# Substitutions in an antibody Fv designed against a bacterial glutaredoxin

The target was a bacterial glutaredoxin.

Target sequence: MNPSDQTHSPGADPFDDGVDVLLVTSRACHLCEQAKDVLERLSGDYPLTWREVDMASSEGSAIVRSSRARFPPMIVVAGQFYGYGRLSEKKLRKDLERLMKET

Starting Fv, numbered sequentially along each chain: VH: QVQLVQSGAEVKKPGSSVKVSCKASGYTFTEYMIEWVRQAPGQGLEWMGIIAPFIGDADYNQRFKGRVTITADESTSTAYMELSSLRSEDTAVYYCARADEDYYGALDLWGQGTLVTVSS VL: DIVMTQTPLSLSVTPGQPASISCRSSQSLRQRLFFDRLHWYLQKPGQSPQLLIYEVSDRFSGVPDRFSGSGSGTDFTLKISRVEAEDVGVYYCMQITQIPFTFGQGTKLEIK

This is the structural model for those sequences.
């Protein structure tokens, strides 16, 4: 039994319930809106959940400081910094297939 | 239709500067990063730097010690690379290329190259 | 800086014969959840480089299936199962795991 404790992802394996995506956004951000559309489509095809965090918030700003990101949105997949700027549906779909095959 | 078109060849004297332009067409300029790569005659490829045109932020290969400046103009869909304090070893073909996240940041579109010759 | 070392630097191949090009990095390119950021380019005589293989093993659009890439960590290979005349040029591997991004020295492929 994997130690998946009392965090927001209860259960045995961190990937048992799918992949968590964090989208760090700002106001007046066209690429952020495009990213939301991509994540909504992928959540329909894969066990993917996502949430939005404002880059000015304490959580969002910490991600901005710790990454090489140049502009919003910033994307974190399964707790690891994934990328920033334009979110490619093609690339993320391929990466999700690889992640689920490995788990 | 989708292309990067660079400015023409230049001949420069040591100690001067050169600014190469790279005009994008056929795609949304601000959605991709632009990288600059050079190639000395008979030599391999050398990465110079990258820019995110949406915000104008750039990163550089530090071997150039701040002699390189990369900029972008959204209104003309054009990126620029300026190399200052030119030396004879800066003689090269300079390429701009588009980094595409669909291909994991690979350079899927290249300009035609700009020959810069540095001689006294 | 990550140094990328290609071998051989030159090879001459009879048409229809296989070719193999090695690319070795001075540091592992492996990421925990996301794989090696290693791409291959071909520069045909007198042309700009063009993308051939991305992410170690994936063929770019329009690239024939006689081209294949493999490897992980520090050792990567590009193979051409049957070399054709149009394959002549210089092949480069490139890492984009860490700035500065770096290329291998190039491997010149010729037909004999």
């Amino acid at each position: 039994m994997n130690p998946s404790d009392q965090t927001h992802s209860p259960g045995a394996d961190p990937f048992d319930d799918g992949v968590d995506v964090l989208l760090v956004t700002s106001r007046a951000c066209h690429l952020c809106e495009q990213a939301k559309d991509v994540l909504e489509r992928l959540s329909g095809d894969y066990p993917l959940t996502w949430r939005e965090v404002d880059m000015a918030s304490s959580e969002g700003s910490a991600i901005v400081r710790s990454s090489r990101a140049r502009f919003p949105p910033m994307i974190v997949v399964a707790g690891q910094f994934y990328g920033y700027g334009r979110l490619s549906e093609k690339k993320l779909r391929k990466d999700l297939e690889r992640l689920m095959k490995e788990t | 239709q989708v292309q990067l078109v660079q400015s023409g060849a230049e001949v420069k004297k040591p100690g001067s500067s050169v600014k190469v332009s790279c005009k994008a067409s056929g795609y949304t300029f601000t959605e991709y990063m632009i990288e600059w790569v050079r190639q000395a005659p008979g030599q391999g490829l050398e990465w110079m730097g990258i820019i995110a045109p949406f915000i104008g932020d750039a990163d550089y290969n530090q071997r150039f010690k701040g002699r390189v400046t990369i900029t972008a103009d959204e209104s003309t869909s054009t990126a620029y690379m300026e190399l200052s304090s030119l030396r004879s070893e800066d003689t090269a073909v300079y390429y701009c290329a588009r980094a595409d996240e669909d291909y994991y940041g690979a350079l899927d579109l290249w300009g035609q190259g700009t020959l810069v010759t540095v001689s006294s | 800086d990550i140094v990328m070392t290609q071998t051989p630097l030159s090879l001459s191949v009879t048409p229809g014969q296989p070719a193999s090009i090695s690319c070795r990095s001075s540091q592992s390119l492996r990421q925990r959840l996301f794989f090696d950021r290693l791409h291959w380019y071909l520069q045909k005589p007198g042309q700009s480089p063009q993308l051939l293989i991305y992410e170690v093993s994936d063929r770019f659009s329009g690239v024939p299936d006689r081209f294949s890439g493999s490897g992980s960590g520090t050792d990567f290979t590009l193979k051409i199962s049957r070399v054709e005349a149009e394959d002549v040029g210089v092949y480069y591997c490139m890492q984009i795991t860490q700035i500065p991004f770096t290329f291998g020295q190039g491997t010149k492929l010729e037909i004999k």

All structures and outcomes described here were predicted computationally, and none was measured in an experiment.

## 1. Heavy-chain position 31

Heavy-chain Glu31→Asp, in CDR-H1, greatly increased predicted affinity and was carried forward. Both acids hydrogen-bonded to target Gln34, but only glutamate lay against target Arg86. The contacts did not explain the gain, although the shorter side chain may have formed its bond at a lower cost in flexibility.

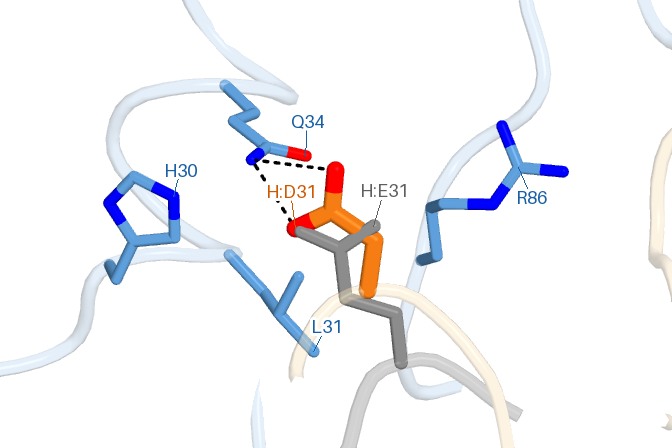
Heavy-chain Glu31→Asp, with the old side chain in gray, the new one in orange, and target His30, Leu31, Gln34 and Arg86 in blue. Only one of the repeated predictions is pictured each time, with dashes for its possible hydrogen bonds; some don't hold up in repeat predictions, and the text doesn't count them.

## 2. Heavy-chain position 102 and light-chain position 32

Predicted affinity decreased with heavy-chain Asp102→Glu/light-chain Arg32→His, and the pair was dropped. In CDR-H3, glutamate kept the hydrogen bond to target Ser88 but lost the salt bridge to Arg86. In CDR-L1, histidine met target Gln80 as arginine had, making the lost bridge the likelier cause.

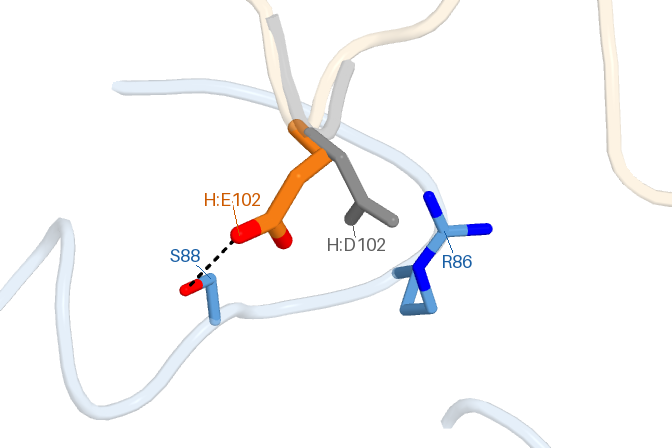
Heavy-chain Asp102→Glu with target Arg86 and Ser88, the old binder superposed on the new pose.

## 3. Heavy-chain positions 31 and 32

Heavy-chain Asp31→Ala/Tyr32→Met sharply decreased predicted affinity and was rejected. Alanine could not hydrogen-bond to target Gln34, and methionine only grazed target Arg86, where tyrosine had packed. Heavy-chain Phe54 also lost contact with target Leu31. Either substitution could have been responsible.

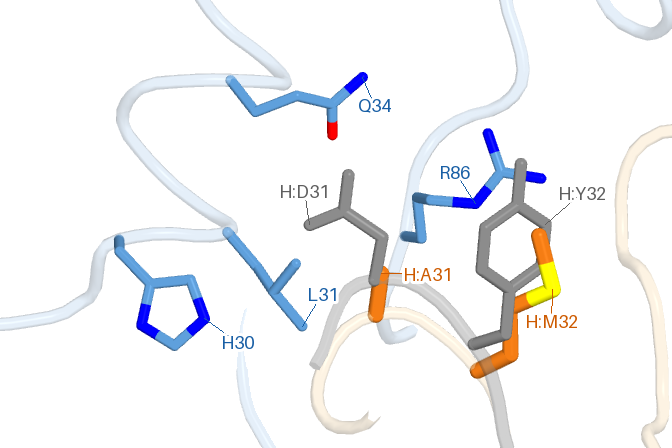
Heavy-chain Asp31→Ala/Tyr32→Met with target His30, Leu31, Gln34 and Arg86.

## 4. Heavy-chain positions 33 and 52

A large decrease in predicted affinity ruled out heavy-chain Met33→Ile/Ala52→Ile. Both original residues rested against target Phe71. Ile52 still did, but Ile33 found no stable partner, and heavy-chain Asp31 lost its bond to target Gln34. The β-branched side chains may have fitted poorly around the target's aromatic ring.

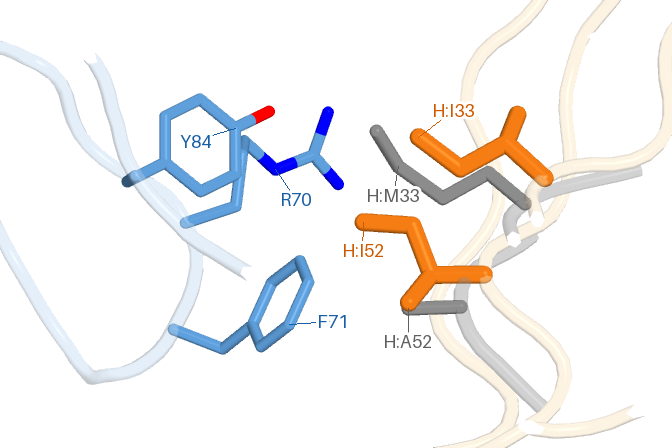
Heavy-chain Met33→Ile/Ala52→Ile with target Arg70, Phe71 and Tyr84.

## 5. Heavy-chain positions 32 and 52

Heavy-chain Tyr32→Phe/Ala52→Ile greatly decreased predicted affinity and was discarded. Phe32 retained little of tyrosine's contact with target Arg86, while Ile52 reached target Arg70 as well as Phe71. Heavy-chain Asp31, Met33 and Phe54 lost their respective contacts with target Gln34, Phe71 and Leu31. Ile52 was shared with the previous variant, suggesting crowding there, but it was not tested alone.

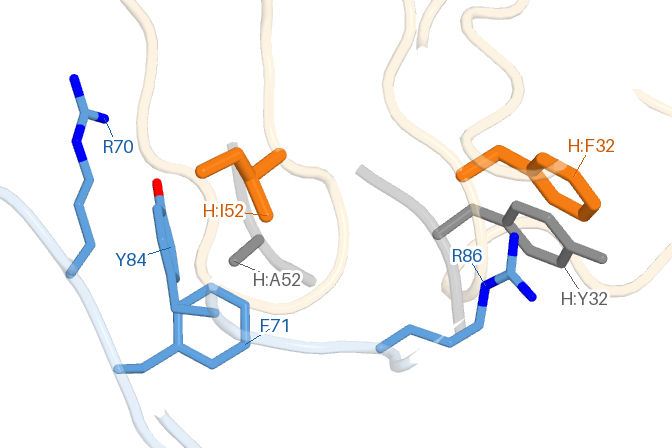
Heavy-chain Tyr32→Phe/Ala52→Ile with target Arg70, Phe71, Tyr84 and Arg86.

## 6. Light-chain position 34

Light-chain Phe34→Trp left predicted affinity essentially unchanged and was not kept. Tryptophan preserved the CDR-L1 packing against target Val77, Tyr82 and Leu99 and added a hydrogen bond to the Phe81 backbone. This hydrophobic patch apparently accepted a larger ring without rewarding it.

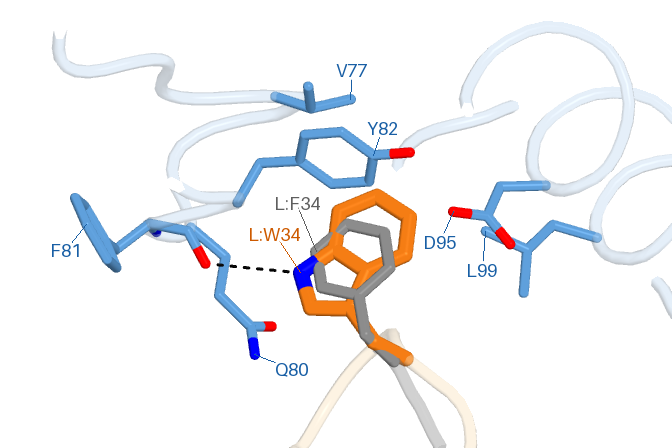
Light-chain Phe34→Trp with target Val77, Phe81, Tyr82 and Leu99.

## 7. Heavy-chain positions 52 and 57

With heavy-chain Ala52→Met/Asp57→Tyr, predicted affinity decreased, so both original CDR-H2 residues stayed. Methionine extended beyond target Phe71 to Tyr84 and Gly85, while tyrosine exchanged a salt bridge to target Arg70 for contact with Phe71. Light-chain Phe34 gained target Gln80, but heavy-chain Asp31 and Phe54 lost target Gln34 and Leu31, respectively. The added packing seemingly failed to offset these losses.

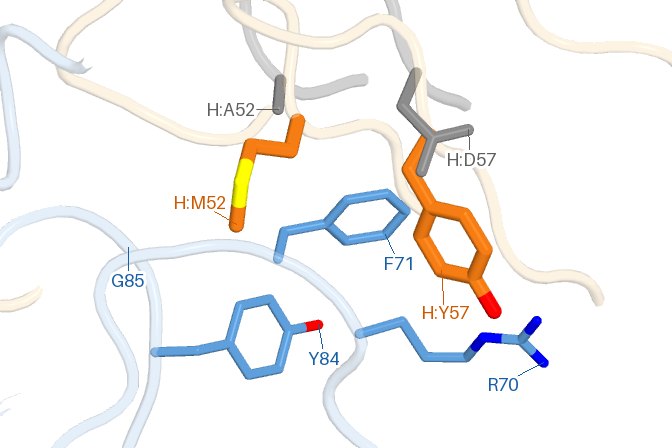
Heavy-chain Ala52→Met/Asp57→Tyr with target Arg70, Phe71, Tyr84 and Gly85.

## 8. Heavy-chain position 104 and light-chain position 33

Heavy-chain Tyr104→Pro/light-chain Leu33→Phe steeply decreased predicted affinity and was rejected. Tyr104 had lain against target Lys91, Lys94 and Asp95, hydrogen-bonding to the last, and Leu33 had contacted target Gln80. The new complex could not be modelled reliably, so its contacts offered no explanation. Proline may have distorted CDR-H3, or phenylalanine crowded CDR-L1.

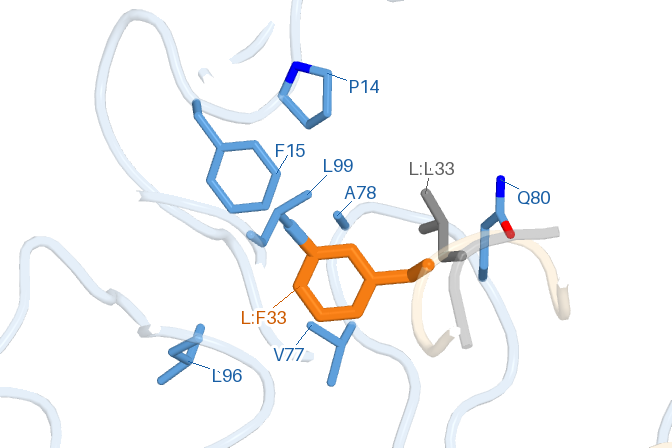
Light-chain Leu33→Phe with target Phe15, Val77, Ala78, Gln80 and Leu99.

## 9. Heavy-chain position 54

Heavy-chain Phe54→Tyr increased predicted affinity and joined Asp31 in the best design so far. Phenylalanine had contacted target Leu31 and Phe71, whereas tyrosine lay against His30, Leu31 and Pro72 and hydrogen-bonded to the Pro72 backbone. Heavy-chain Ile50 and Ile55 gained packing with target Phe71 and Pro72, respectively, and light-chain Arg37 bonded to the target Tyr82 backbone. The added hydroxyl probably helped anchor CDR-H2.

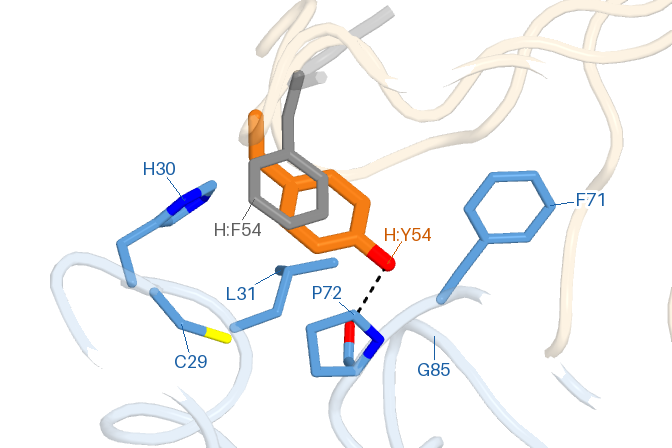
Heavy-chain Phe54→Tyr with target His30, Leu31, Phe71 and Pro72.

## 10. Heavy-chain position 58

Heavy-chain Ala58→Met made little difference to predicted affinity and was set aside. The alanine backbone had hydrogen-bonded to target Arg70, whereas methionine merely brushed target Phe71. That bond thus appeared dispensable.

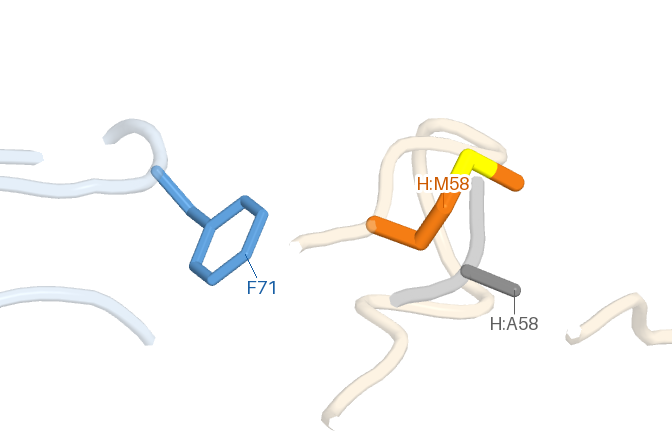
Heavy-chain Ala58→Met with target Phe71.

## 11. Light-chain positions 32 and 34

After light-chain Arg32→Leu/Phe34→Leu, predicted affinity held steady, and neither was retained. Arg32 had scarcely reached target Gln80, but Leu32 settled against Val77, Gln80 and Tyr82, a surface previously covered by light-chain Phe34. Leu34 instead met target Leu99 and Glu102, and light-chain Phe35 took over contact with target Asp95. The loop seemed to have found an equivalent packing arrangement.

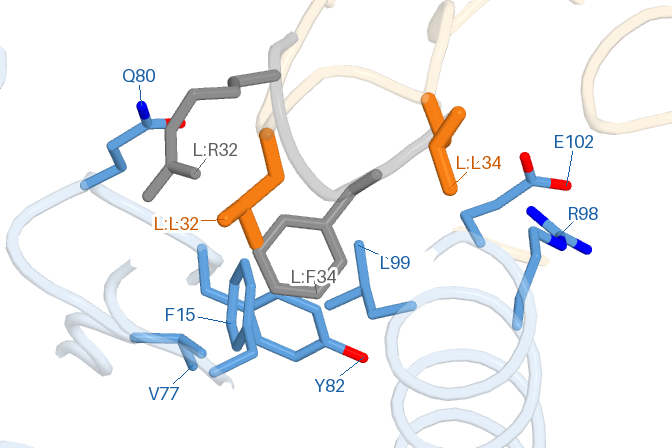
Light-chain Arg32→Leu/Phe34→Leu with target Val77, Gln80, Tyr82, Leu99 and Glu102, the old binder superposed on the new pose.

## 12. Heavy-chain position 30

Heavy-chain Thr30→Val was neutral for predicted affinity and was not adopted. A backbone hydrogen bond to target His30 gave way to packing against the same residue, and heavy-chain Ile55 lost target Phe71. Either kind of contact with the histidine appeared adequate.

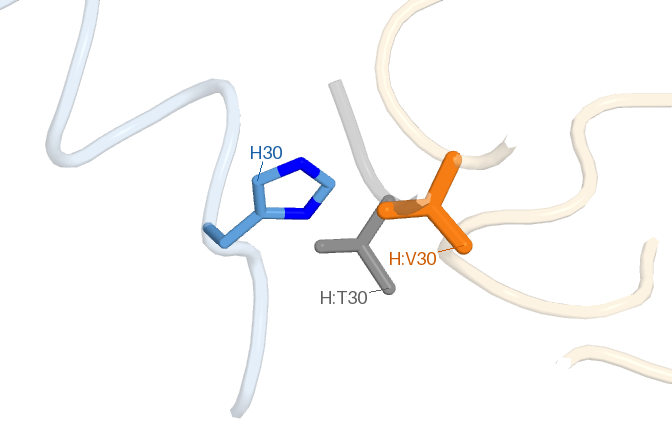
Heavy-chain Thr30→Val with target His30.

## 13. Heavy-chain position 55

With heavy-chain Ile55→Arg, predicted affinity stayed about the same, so isoleucine remained. Arginine kept contact with target Pro72 and traded packing against Phe71 for a hydrogen bond to Ser26. Heavy-chain Asp31 gained target Leu31, and light-chain Leu33 gained target Ala78. Gains and losses may have cancelled.

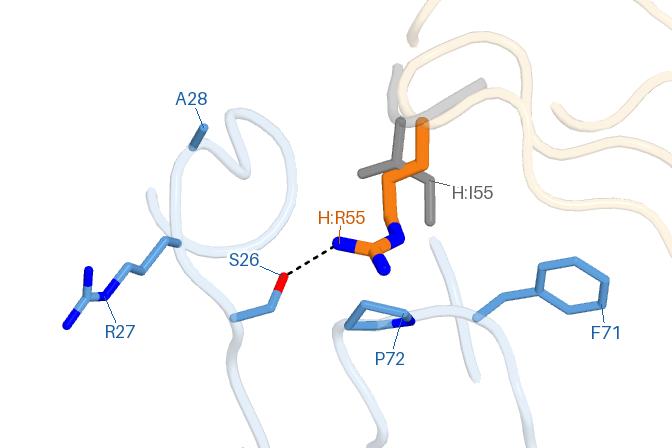
Heavy-chain Ile55→Arg with target Ser26, Phe71 and Pro72.

## 14. Heavy-chain position 32

Heavy-chain Tyr32→Trp produced no clear change in predicted affinity and was not kept. Both rings packed against target Arg86. Heavy-chain Ile50 gained target Tyr84, and light-chain Gln31 and Arg32 bonded to target Gln80 and the Ala78 backbone, respectively. Loss of the bond between heavy-chain Asp31 and target Gln34 perhaps offset these additions.

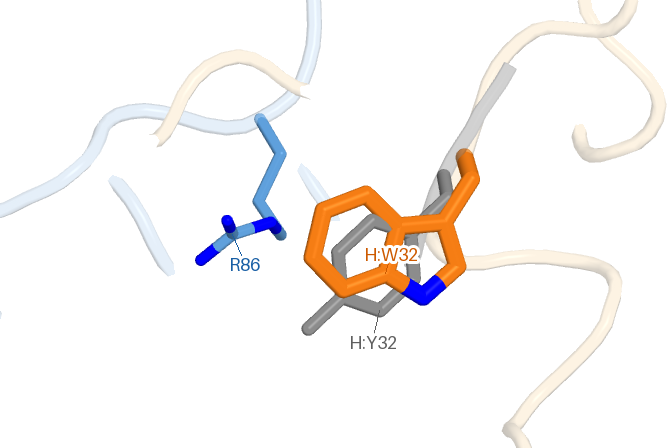
Heavy-chain Tyr32→Trp with target Arg86.

## 15. Heavy-chain position 104 and light-chain position 37

Heavy-chain Tyr104→Ala/light-chain Arg37→Lys increased predicted affinity, and both entered the best design so far. Alanine gave up tyrosine's packing and hydrogen bond with target Asp95 and only skimmed Lys91. Lysine lost arginine's bond to the target Tyr82 backbone, but also its close approach to the like-charged target Lys91.

Elsewhere, light-chain Arg32 gained hydrogen bonds to target Ala78 and Gln80, and light-chain Tyr54 to target Lys94. Less bulk and less repulsion may have let the light chain settle better, although neither substitution could be credited alone.

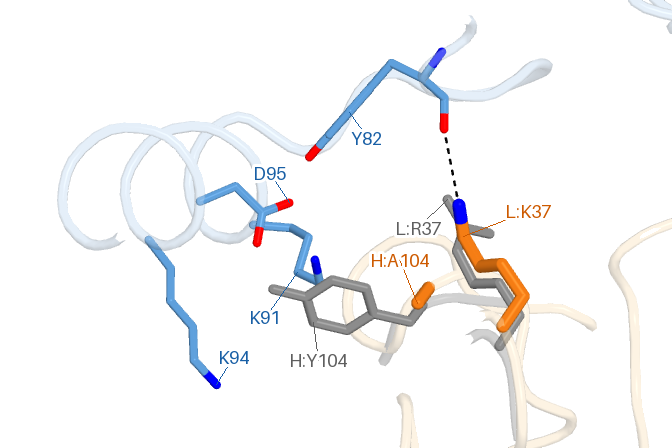
Heavy-chain Tyr104→Ala/light-chain Arg37→Lys with target Tyr82, Lys91, Lys94 and Asp95.

## 16. Light-chain positions 32 and 33

Light-chain Arg32→Asn/Leu33→Gly left predicted affinity roughly level and was set aside. Arginine's hydrogen bonds and leucine's packing around target Ala78 and Gln80 dwindled to marginal contacts, and light-chain Phe34 lost target Asp95. In possible compensation, light-chain Phe35 gained target Asp95 and Leu99, and heavy-chain Tyr54 reached target Cys29.

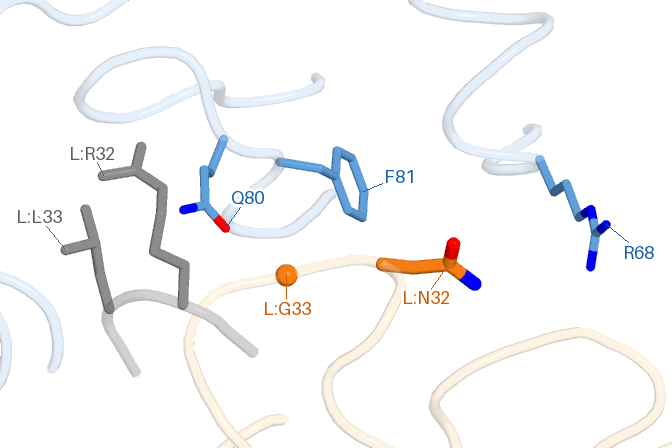
Light-chain Arg32→Asn/Leu33→Gly with target Arg68, Gln80 and Phe81, the old binder superposed on the new pose.

## 17. Heavy-chain positions 59 and 100

Heavy-chain Asp59→Arg/Asp100→Lys greatly decreased predicted affinity and was rejected. The aspartates had formed salt bridges with target Arg70 and Arg86, respectively. Arg59 instead bonded to the target Ala69 backbone and lay against Phe71, while Lys100 made no lasting contact.

Heavy-chain Tyr32 and Asp102 also lost their interactions with target Arg86, and heavy-chain Asp31 its bond to target Gln34. New packing by heavy-chain Asp31 and Tyr103 did not compensate. Placing positive charges opposite the target's arginines was the probable cause.

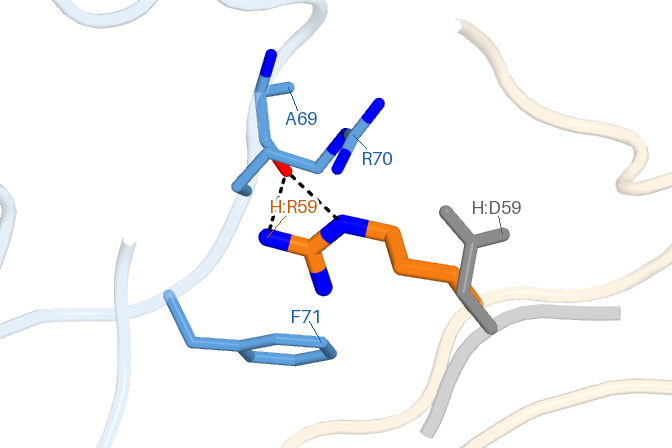
Heavy-chain Asp59→Arg with target Ala69, Arg70 and Phe71.

## 18. Light-chain positions 31 and 36

With light-chain Gln31→Ser/Asp36→Ser, predicted affinity was little altered, and the pair was not retained. Position 31 made only glancing contact around target Gln80 before and after, and position 36 had no consistent partner. Both appeared peripheral.

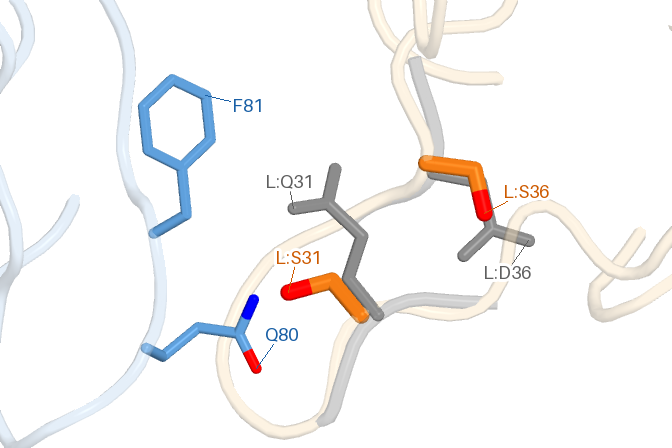
Light-chain Gln31→Ser/Asp36→Ser with target Gln80 and Phe81.

## The resulting design and the target's preferences

The best design overall was variant 15, combining heavy-chain Glu31→Asp/Phe54→Tyr/Tyr104→Ala with light-chain Arg37→Lys. Its predicted affinity was far above that of the start, and its interface was modelled with confidence.

Final sequence: VH: QVQLVQSGAEVKKPGSSVKVSCKASGYTFTDYMIEWVRQAPGQGLEWMGIIAPYIGDADYNQRFKGRVTITADESTSTAYMELSSLRSEDTAVYYCARADEDYAGALDLWGQGTLVTVSS VL: DIVMTQTPLSLSVTPGQPASISCRSSQSLRQRLFFDKLHWYLQKPGQSPQLLIYEVSDRFSGVPDRFSGSGSGTDFTLKISRVEAEDVGVYYCMQITQIPFTFGQGTKLEIK

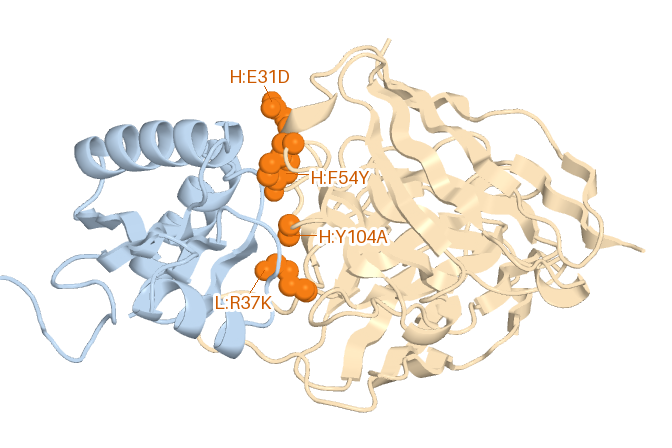
The final complex, with the target in pale blue, the binder in pale orange and side chains differing from the start as orange spheres.

The predictions favored acidic residues opposite the target's loop arginines: heavy-chain Asp57 and Asp59 at Arg70, and heavy-chain Asp100 and Asp102 at Arg86. Tyrosine or tryptophan at heavy-chain position 32 also packed against target Arg86. The clearest individual preferences were aspartate over glutamate at heavy-chain position 31, facing target Gln34, and tyrosine over phenylalanine at heavy-chain position 54, reaching the target Pro72 backbone. Heavy-chain Met33 and the small Ala52 appeared to suit target Phe71.

The light chain was more tolerant. It covered the patch around target Val77, Tyr82 and Leu99 with either aromatic or aliphatic side chains, while light-chain Glu55 and Asp58 paired with the target helix bearing Lys91, Lys94 and Arg98. Beside that helix, the predictions favored alanine at heavy-chain position 104 together with lysine at light-chain position 37.

The changes to avoid were inferred from paired substitutions and were therefore less certain individually. In the heavy chain, the predictions disfavored removing, lengthening or reversing the interface acids, enlarging Ala52, weakening the ring contact at position 32 and placing proline at position 104.